Client: The target is a DUF6984 domain-containing protein from Chitinophagaceae: MARPIKEEERALIAYLLTKVKDGQRYAIPDDVESLGEAGIQFTQKGEHAADLVEAEYTDSDGRAVFITLTANDAGALYELDLWKVDFSRLQSYPTPGEIRFEE

The starting nanobody, numbered sequentially like the target, is: QWQLVESGGGLVQAGGSLRLSCTASGFTIGNAVVGWYRQTAGNEREWVAFILKSGSTRYADSVKGRFTISRDNAKNTVYLQMNSLKPEDTAVYYCAARELELGSTRVYWGQGTPVTVSS

This is the structural model for those sequences.
Amino acid sequence: MARPIKEEERALIAYLLTKVKDGQRYAIPDDVESLGEAGIQFTQKGEHAADLVEAEYTDSDGRAVFITLTANDAGALYELDLWKVDFSRLQSYPTPGEIRFEE
Amino acid sequence: QWQLVESGGGLVQAGGSLRLSCTASGFTIGNAVVGWYRQTAGNEREWVAFILKSGSTRYADSVKGRFTISRDNAKNTVYLQMNSLKPEDTAVYYCAARELELGSTRVYWGQGTPVTVSS
Repeated sequence: MARPIKEEERALIAYLLTKVKDGQRYAIPDDVESLGEAGIQFTQKGEHAADLVEAEYTDSDGRAVFITLTANDAGALYELDLWKVDFSRLQSYPTPGEIRFEE
Repeated sequence: QWQLVESGGGLVQAGGSLRLSCTASGFTIGNAVVGWYRQTAGNEREWVAFILKSGSTRYADSVKGRFTISRDNAKNTVYLQMNSLKPEDTAVYYCAARELELGSTRVYWGQGTPVTVSS
């Protein structure tokens, strides 16, 4: 079921896209679907085709969370996925300043 | 339906190596994020390593440089190569997998394989 994107989600996605080559060309939809507890499915159309960026942050309980932003075979945003290492619920949604990228 | 089976645990001297296997049945392991975890009695399960759908790998700081996670899609199996083992690596090791396709947060766990590192 589609819902309005949250401001914290938009801010995270916009920041992640600054790390993607030509990232400005990816539109961030105003309506999205939830993917699991913290993620986003941007569209049901097409299939996963590319991992645009992989990132991580440390949740407020000290546990690592891995983040993947993907595109489909039509060049549109596909999924935003957040994987907490112990699979527990996120305590705090990441802000751009908390994001690290693999070295 | 979905099943994960770990193998390869055992007794090894400090400085030694072991290779753990996690074989999936009922699903394609390459469609999941797969992780290794370890647990000692009376403690929370500790995350050790992830392999993402893309094949990218991530490690806990305590094992970086010593452990390597890998995947063999033809055998539907994920491995944990553990080198330079220390007594503090002694634990029951579990693999776990999660697939997002169905909007599910369900995590499937293996039964665990014990690893003992003697000094």

Consultant: However plausible they look, all the structures and binding effects here are computed, not measured.

Client: Real talk, is R98V in the binder's CDR3 bad news for binding?

Consultant: No, predicted binding rises sharply, and this design becomes the parent. Both side chains lie against the target's W83 and F87, so valine probably suits that aromatic patch better than a long, charged arginine. Binder L102 also gains contact with target E33.

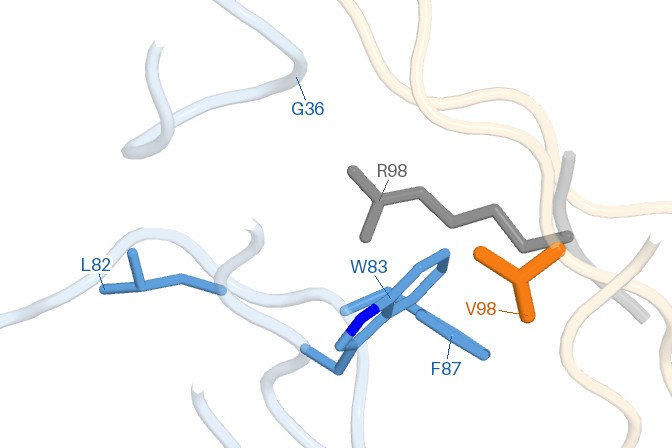
R98V near target W83 and F87, with the old side chain gray, the new one orange and target residues blue. In every panel, a dashed line is a polar contact in that particular model; some don't hold up in repeat predictions, and the text doesn't count them.

Client: What is the impact of L102R, also in CDR3?

Consultant: Predicted binding strength falls steeply. Leucine rests against target E33 and Q41. Arginine forms a salt bridge with E33, but the backbone hydrogen bond between binder G103 and target S34 disappears, which may outweigh it.

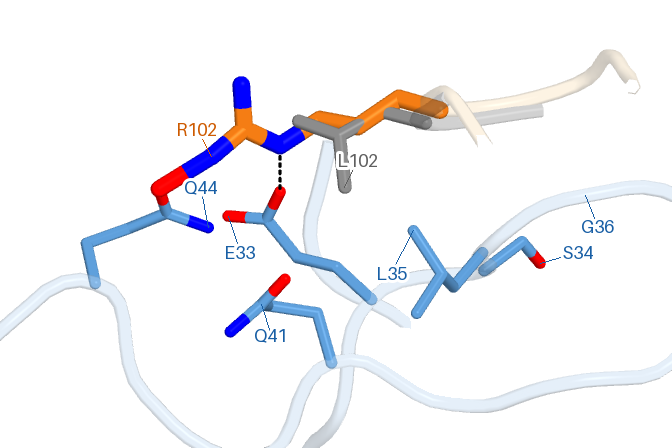
L102R beside target E33, S34 and Q41.

Client: Does L52Y in CDR2 make a stronger binder than the parent, or a weaker one?

Consultant: A much weaker one, as modelled. Leucine only grazes target E54 and T68, whereas tyrosine presses against E54 and F66 and hydrogen-bonds to the A55 backbone. Binder R58 loses its salt bridge to E54, suggesting that the ring crowds its neighbours.

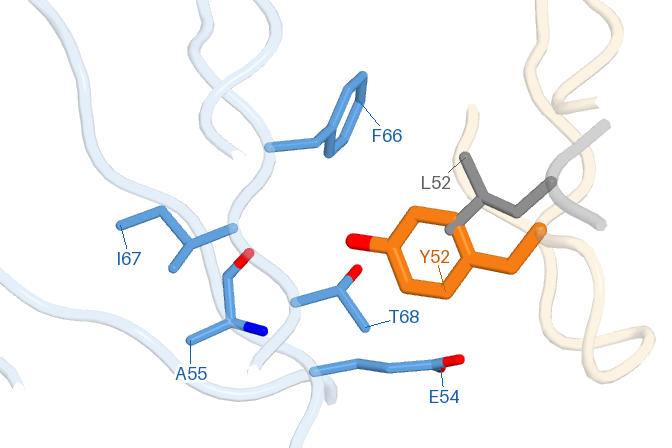
L52Y with target E54, A55, F66 and T68.

Client: Is pairing R58F in CDR2 with L102D bad news?

Consultant: Yes, predicted binding suffers badly. Phenylalanine keeps contact with target F66 but gives up arginine's salt bridges to target E54 and E102. Aspartate loses leucine's contacts, perhaps repelled by target E33, and the backbone bond to S34 goes too. Either replacement could be responsible.

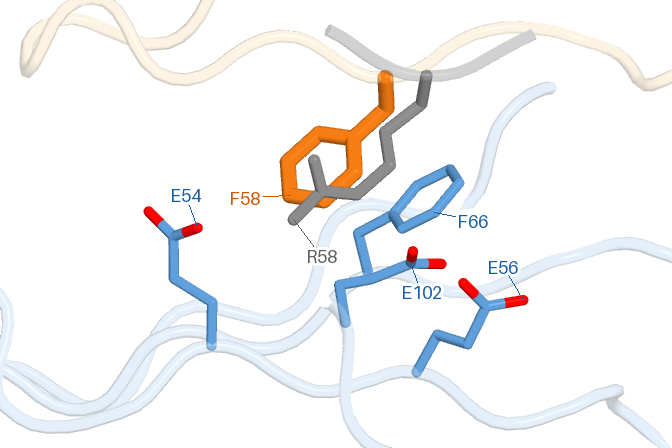
R58F among target E54, F66 and E102.

Client: Identify the impact of L102K with S104R in CDR3.

Consultant: Computed binding strength decreases greatly. Lysine pairs with target E33, while arginine lacks serine's backbone hydrogen bond to target G36. The bond to S34 is lost again, so together they seem to unsettle the loop's backbone pairing.

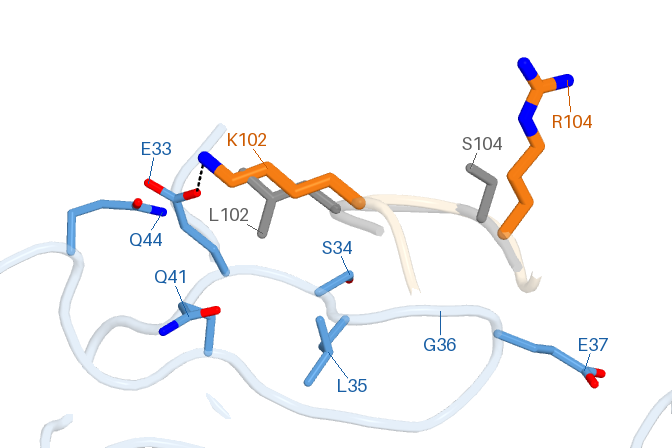
L102K and S104R near target E33, S34 and G36.

Client: Which better describes R58K, stronger or weaker than the parent?

Consultant: Stronger in the prediction, making it the new parent. Lysine stays against target F66 but drops arginine's salt bridges to target E54 and E102. The contacts don't explain the gain.

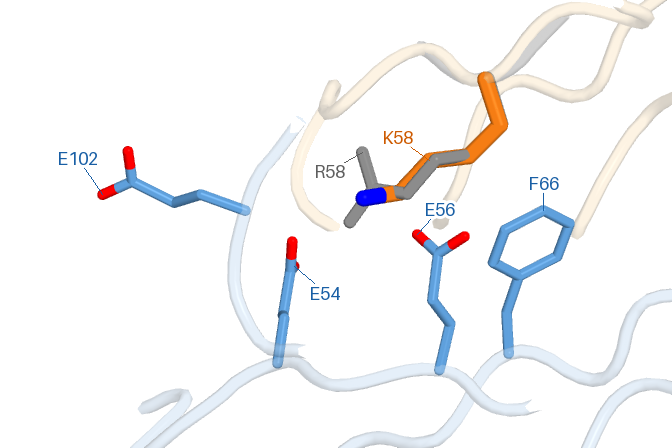
R58K with target E54, F66 and E102.

Client: Frankly, does K58F hurt?

Consultant: Yes, modelled binding suffers greatly. Both residues touch target F66, and new contacts even appear elsewhere. My inference is that a positive charge helps near the target's acidic E54 and E102, even without a direct salt bridge.

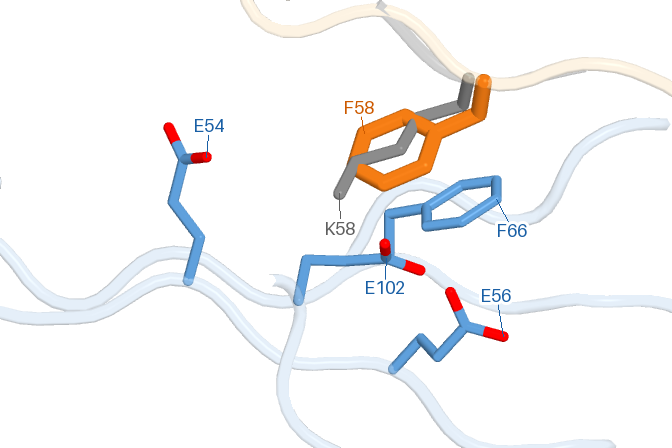
K58F beside target E54, F66 and E102.

Client: What do S56N in CDR2 and S104L do together?

Consultant: Predicted binding strength drops sharply. In the parent, binder S56 hydrogen-bonds to target E54, and S104 pairs with the backbone of target G36. This design cannot be placed reliably on the target, so its contacts and the cause are uncertain.

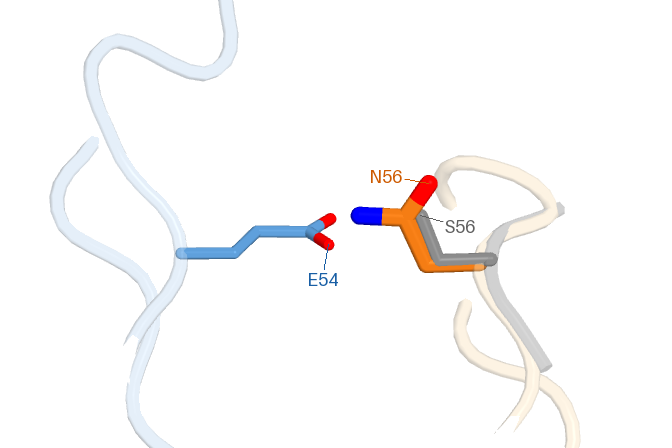
S56N near target E54, with the variant laid onto the parent's pose.

Client: Is the design with L100I in CDR3 stronger or weaker?

Consultant: Far weaker, by prediction. Leucine nestles among target L35, G36, D81 and W83, and isoleucine keeps only L35 and W83. The loop also loses its contact with target Q41 and its bond to S34. Branching next to the backbone may distort its fit.

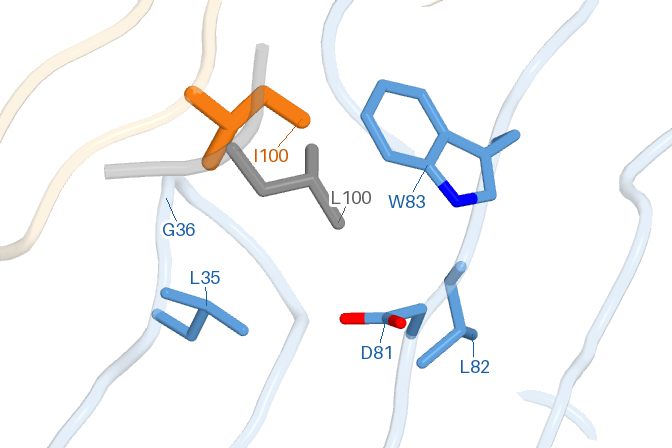
L100I among target L35, G36, D81 and W83.

Client: Is F50W in CDR2, with T105R in CDR3, bad news?

Consultant: Yes, expected binding suffers heavily. Tryptophan keeps phenylalanine's contacts with target F66 and V85 and adds W83, K84 and F87, while binder position 105 stays peripheral. The larger ring may fit poorly despite touching more, but its effect can't be separated from the arginine's.

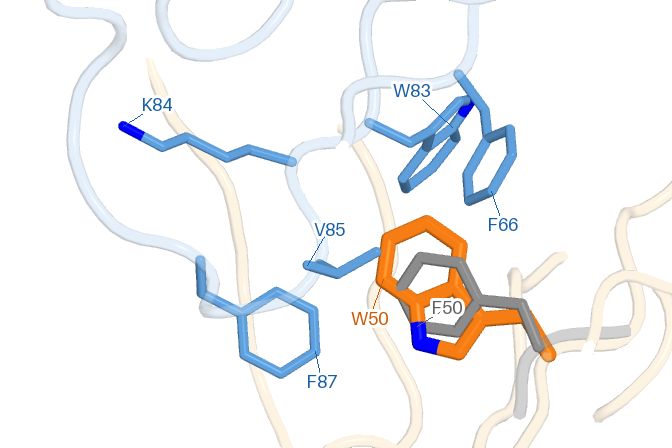
F50W with target F66, W83, K84, V85 and F87.

Client: How do V98A and G103H, both in CDR3, affect binding strength?

Consultant: It is predicted to increase, and both replacements pass into the new parent. Alanine still meets target W83 and F87, and histidine preserves the backbone bond to S34. Binder K58 and E44 gain salt bridges to target E54 and R63, respectively. The interface may settle better overall, though neither replacement can take sole credit.

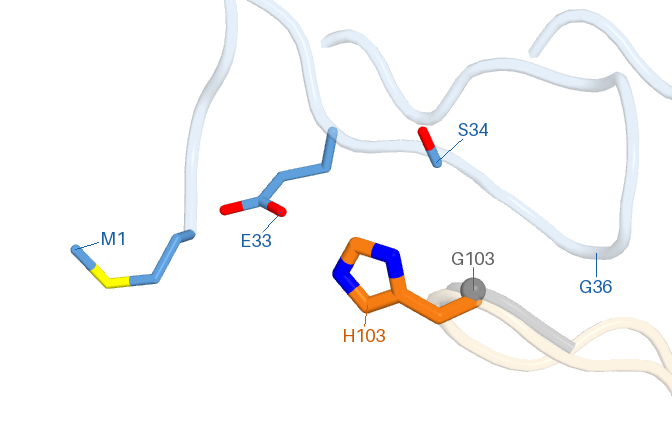
G103H near target M1, E33, S34 and G36.

Client: Does A98V with L102R give a stronger binder or a weaker one?

Consultant: A weaker one, as computed. Valine touches the same aromatic residues as alanine. Arginine trades target Q41 for an E33 salt bridge and a hydrogen bond to M1, while binder H103 loses its bond to target S34. That echoes L102R alone, although valine may contribute.

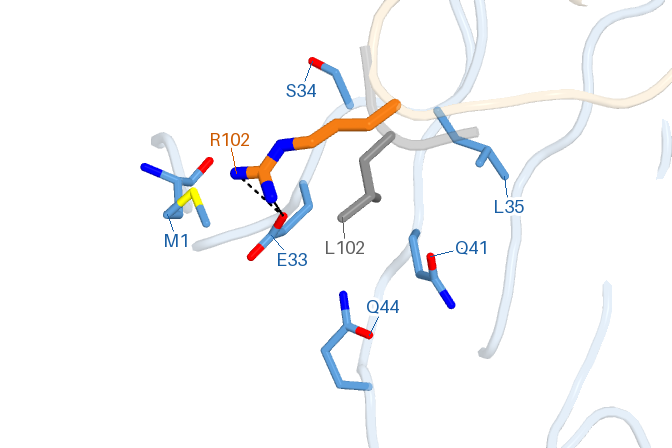
L102R beside target M1, E33, S34 and Q41.

Client: Real talk, is S104L alone bad news?

Consultant: No, the prediction is about neutral, and the parent stays. Serine only skims target G36 and E37 here, and leucine likewise just brushes G36. That casts suspicion on S56N in the earlier pair, although the parent differs.

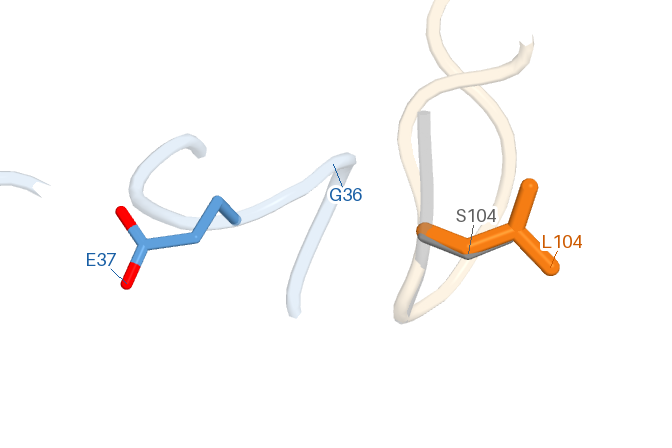
S104L near target G36 and E37.

Client: Identify the impact of L100G.

Consultant: Modelled binding strength is essentially unaffected, so leucine stays. Glycine gives up close contact with target L35, D81 and W83, while binder F50 gains contact with W83 and K84, perhaps compensating. Isoleucine's earlier penalty may therefore reflect its shape, or that parent, more than lost contact.

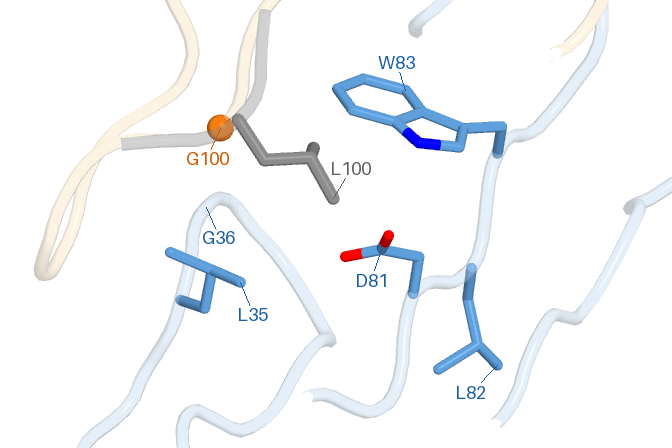
L100G among target L35, D81 and W83.

Client: Which describes K58F with T105I, stronger or weaker?

Consultant: Neither; it is predicted to bind about equivalently and isn't carried forward. Phenylalanine loses lysine's salt bridge to target E54, while isoleucine settles against target W83 and F87, where threonine makes little contact. A gain may offset a loss, but neither replacement appears alone on this parent.

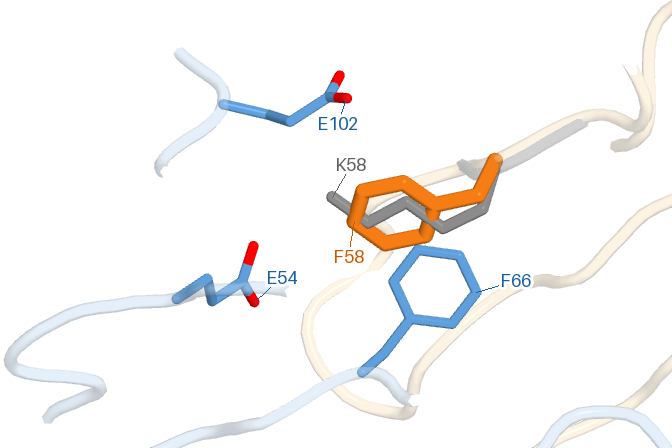
K58F with target E54, F66 and E102.

Client: Is K58F with L102R bad news for binding?

Consultant: Yes, predicted binding suffers. Arginine gains a salt bridge to target E33, but the bridge to E54, the Q41 contact and the backbone bond to S34 all go. Both replacements may share the blame.

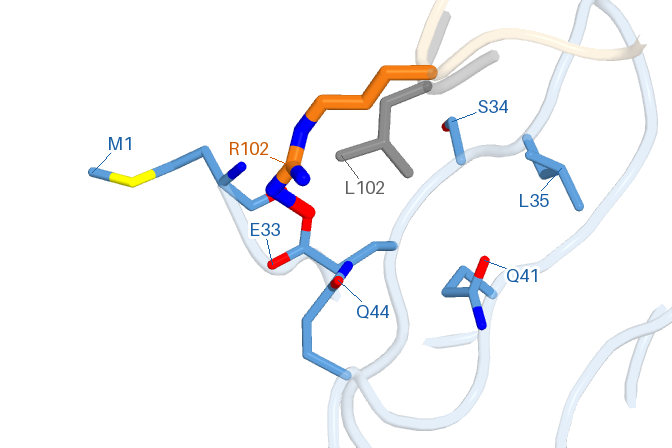
L102R near target E33, S34 and Q41.

Client: Which design comes out best overall?

Consultant: The one carrying R58K, R98A and G103H relative to the start. It is predicted to bind far better than the starting nanobody, with a confidently modelled interface: QWQLVESGGGLVQAGGSLRLSCTASGFTIGNAVVGWYRQTAGNEREWVAFILKSGSTKYADSVKGRFTISRDNAKNTVYLQMNSLKPEDTAVYYCAAAELELHSTRVYWGQGTPVTVSS

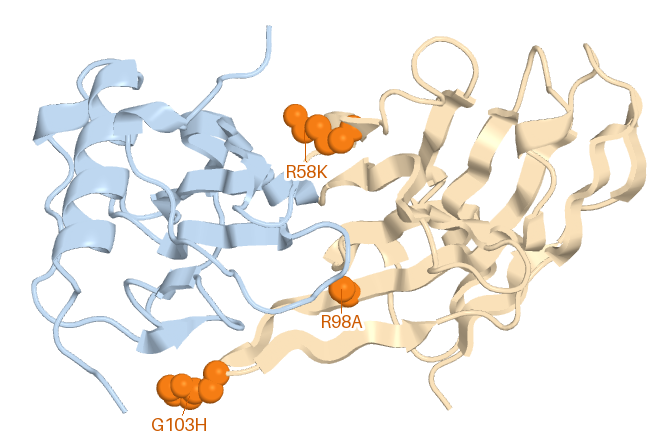
The whole final complex, with the target pale blue, the binder pale orange and side chains that differ from the start as orange spheres.

Client: What does this target want from a binder?

Consultant: The predictions favor a nonpolar face over the target's F66, W83, V85 and F87, supplied by binder V33, Y37, W47, F50, V107 and W109. At binder position 98, a small nonpolar side chain is favored over arginine. Around target E54, they favor polar partners: the binder's S54 and S56 for hydrogen bonds, and lysine at 58.

In CDR3, they favor backbone pairing, with binder E101 and H103 bonded to target G36 and S34. Leucine is preferred at binder position 102, since every design with a charge there loses the S34 bond and fares worse, even with a new salt bridge. In the best design, position 104 tolerates leucine and position 100 tolerates glycine.

They argue against tyrosine at 52, isoleucine at 100, phenylalanine alone at 58, and the pairs F50W with T105R and S56N with S104L. On this target, extra contacts alone are a poor guide to predicted binding.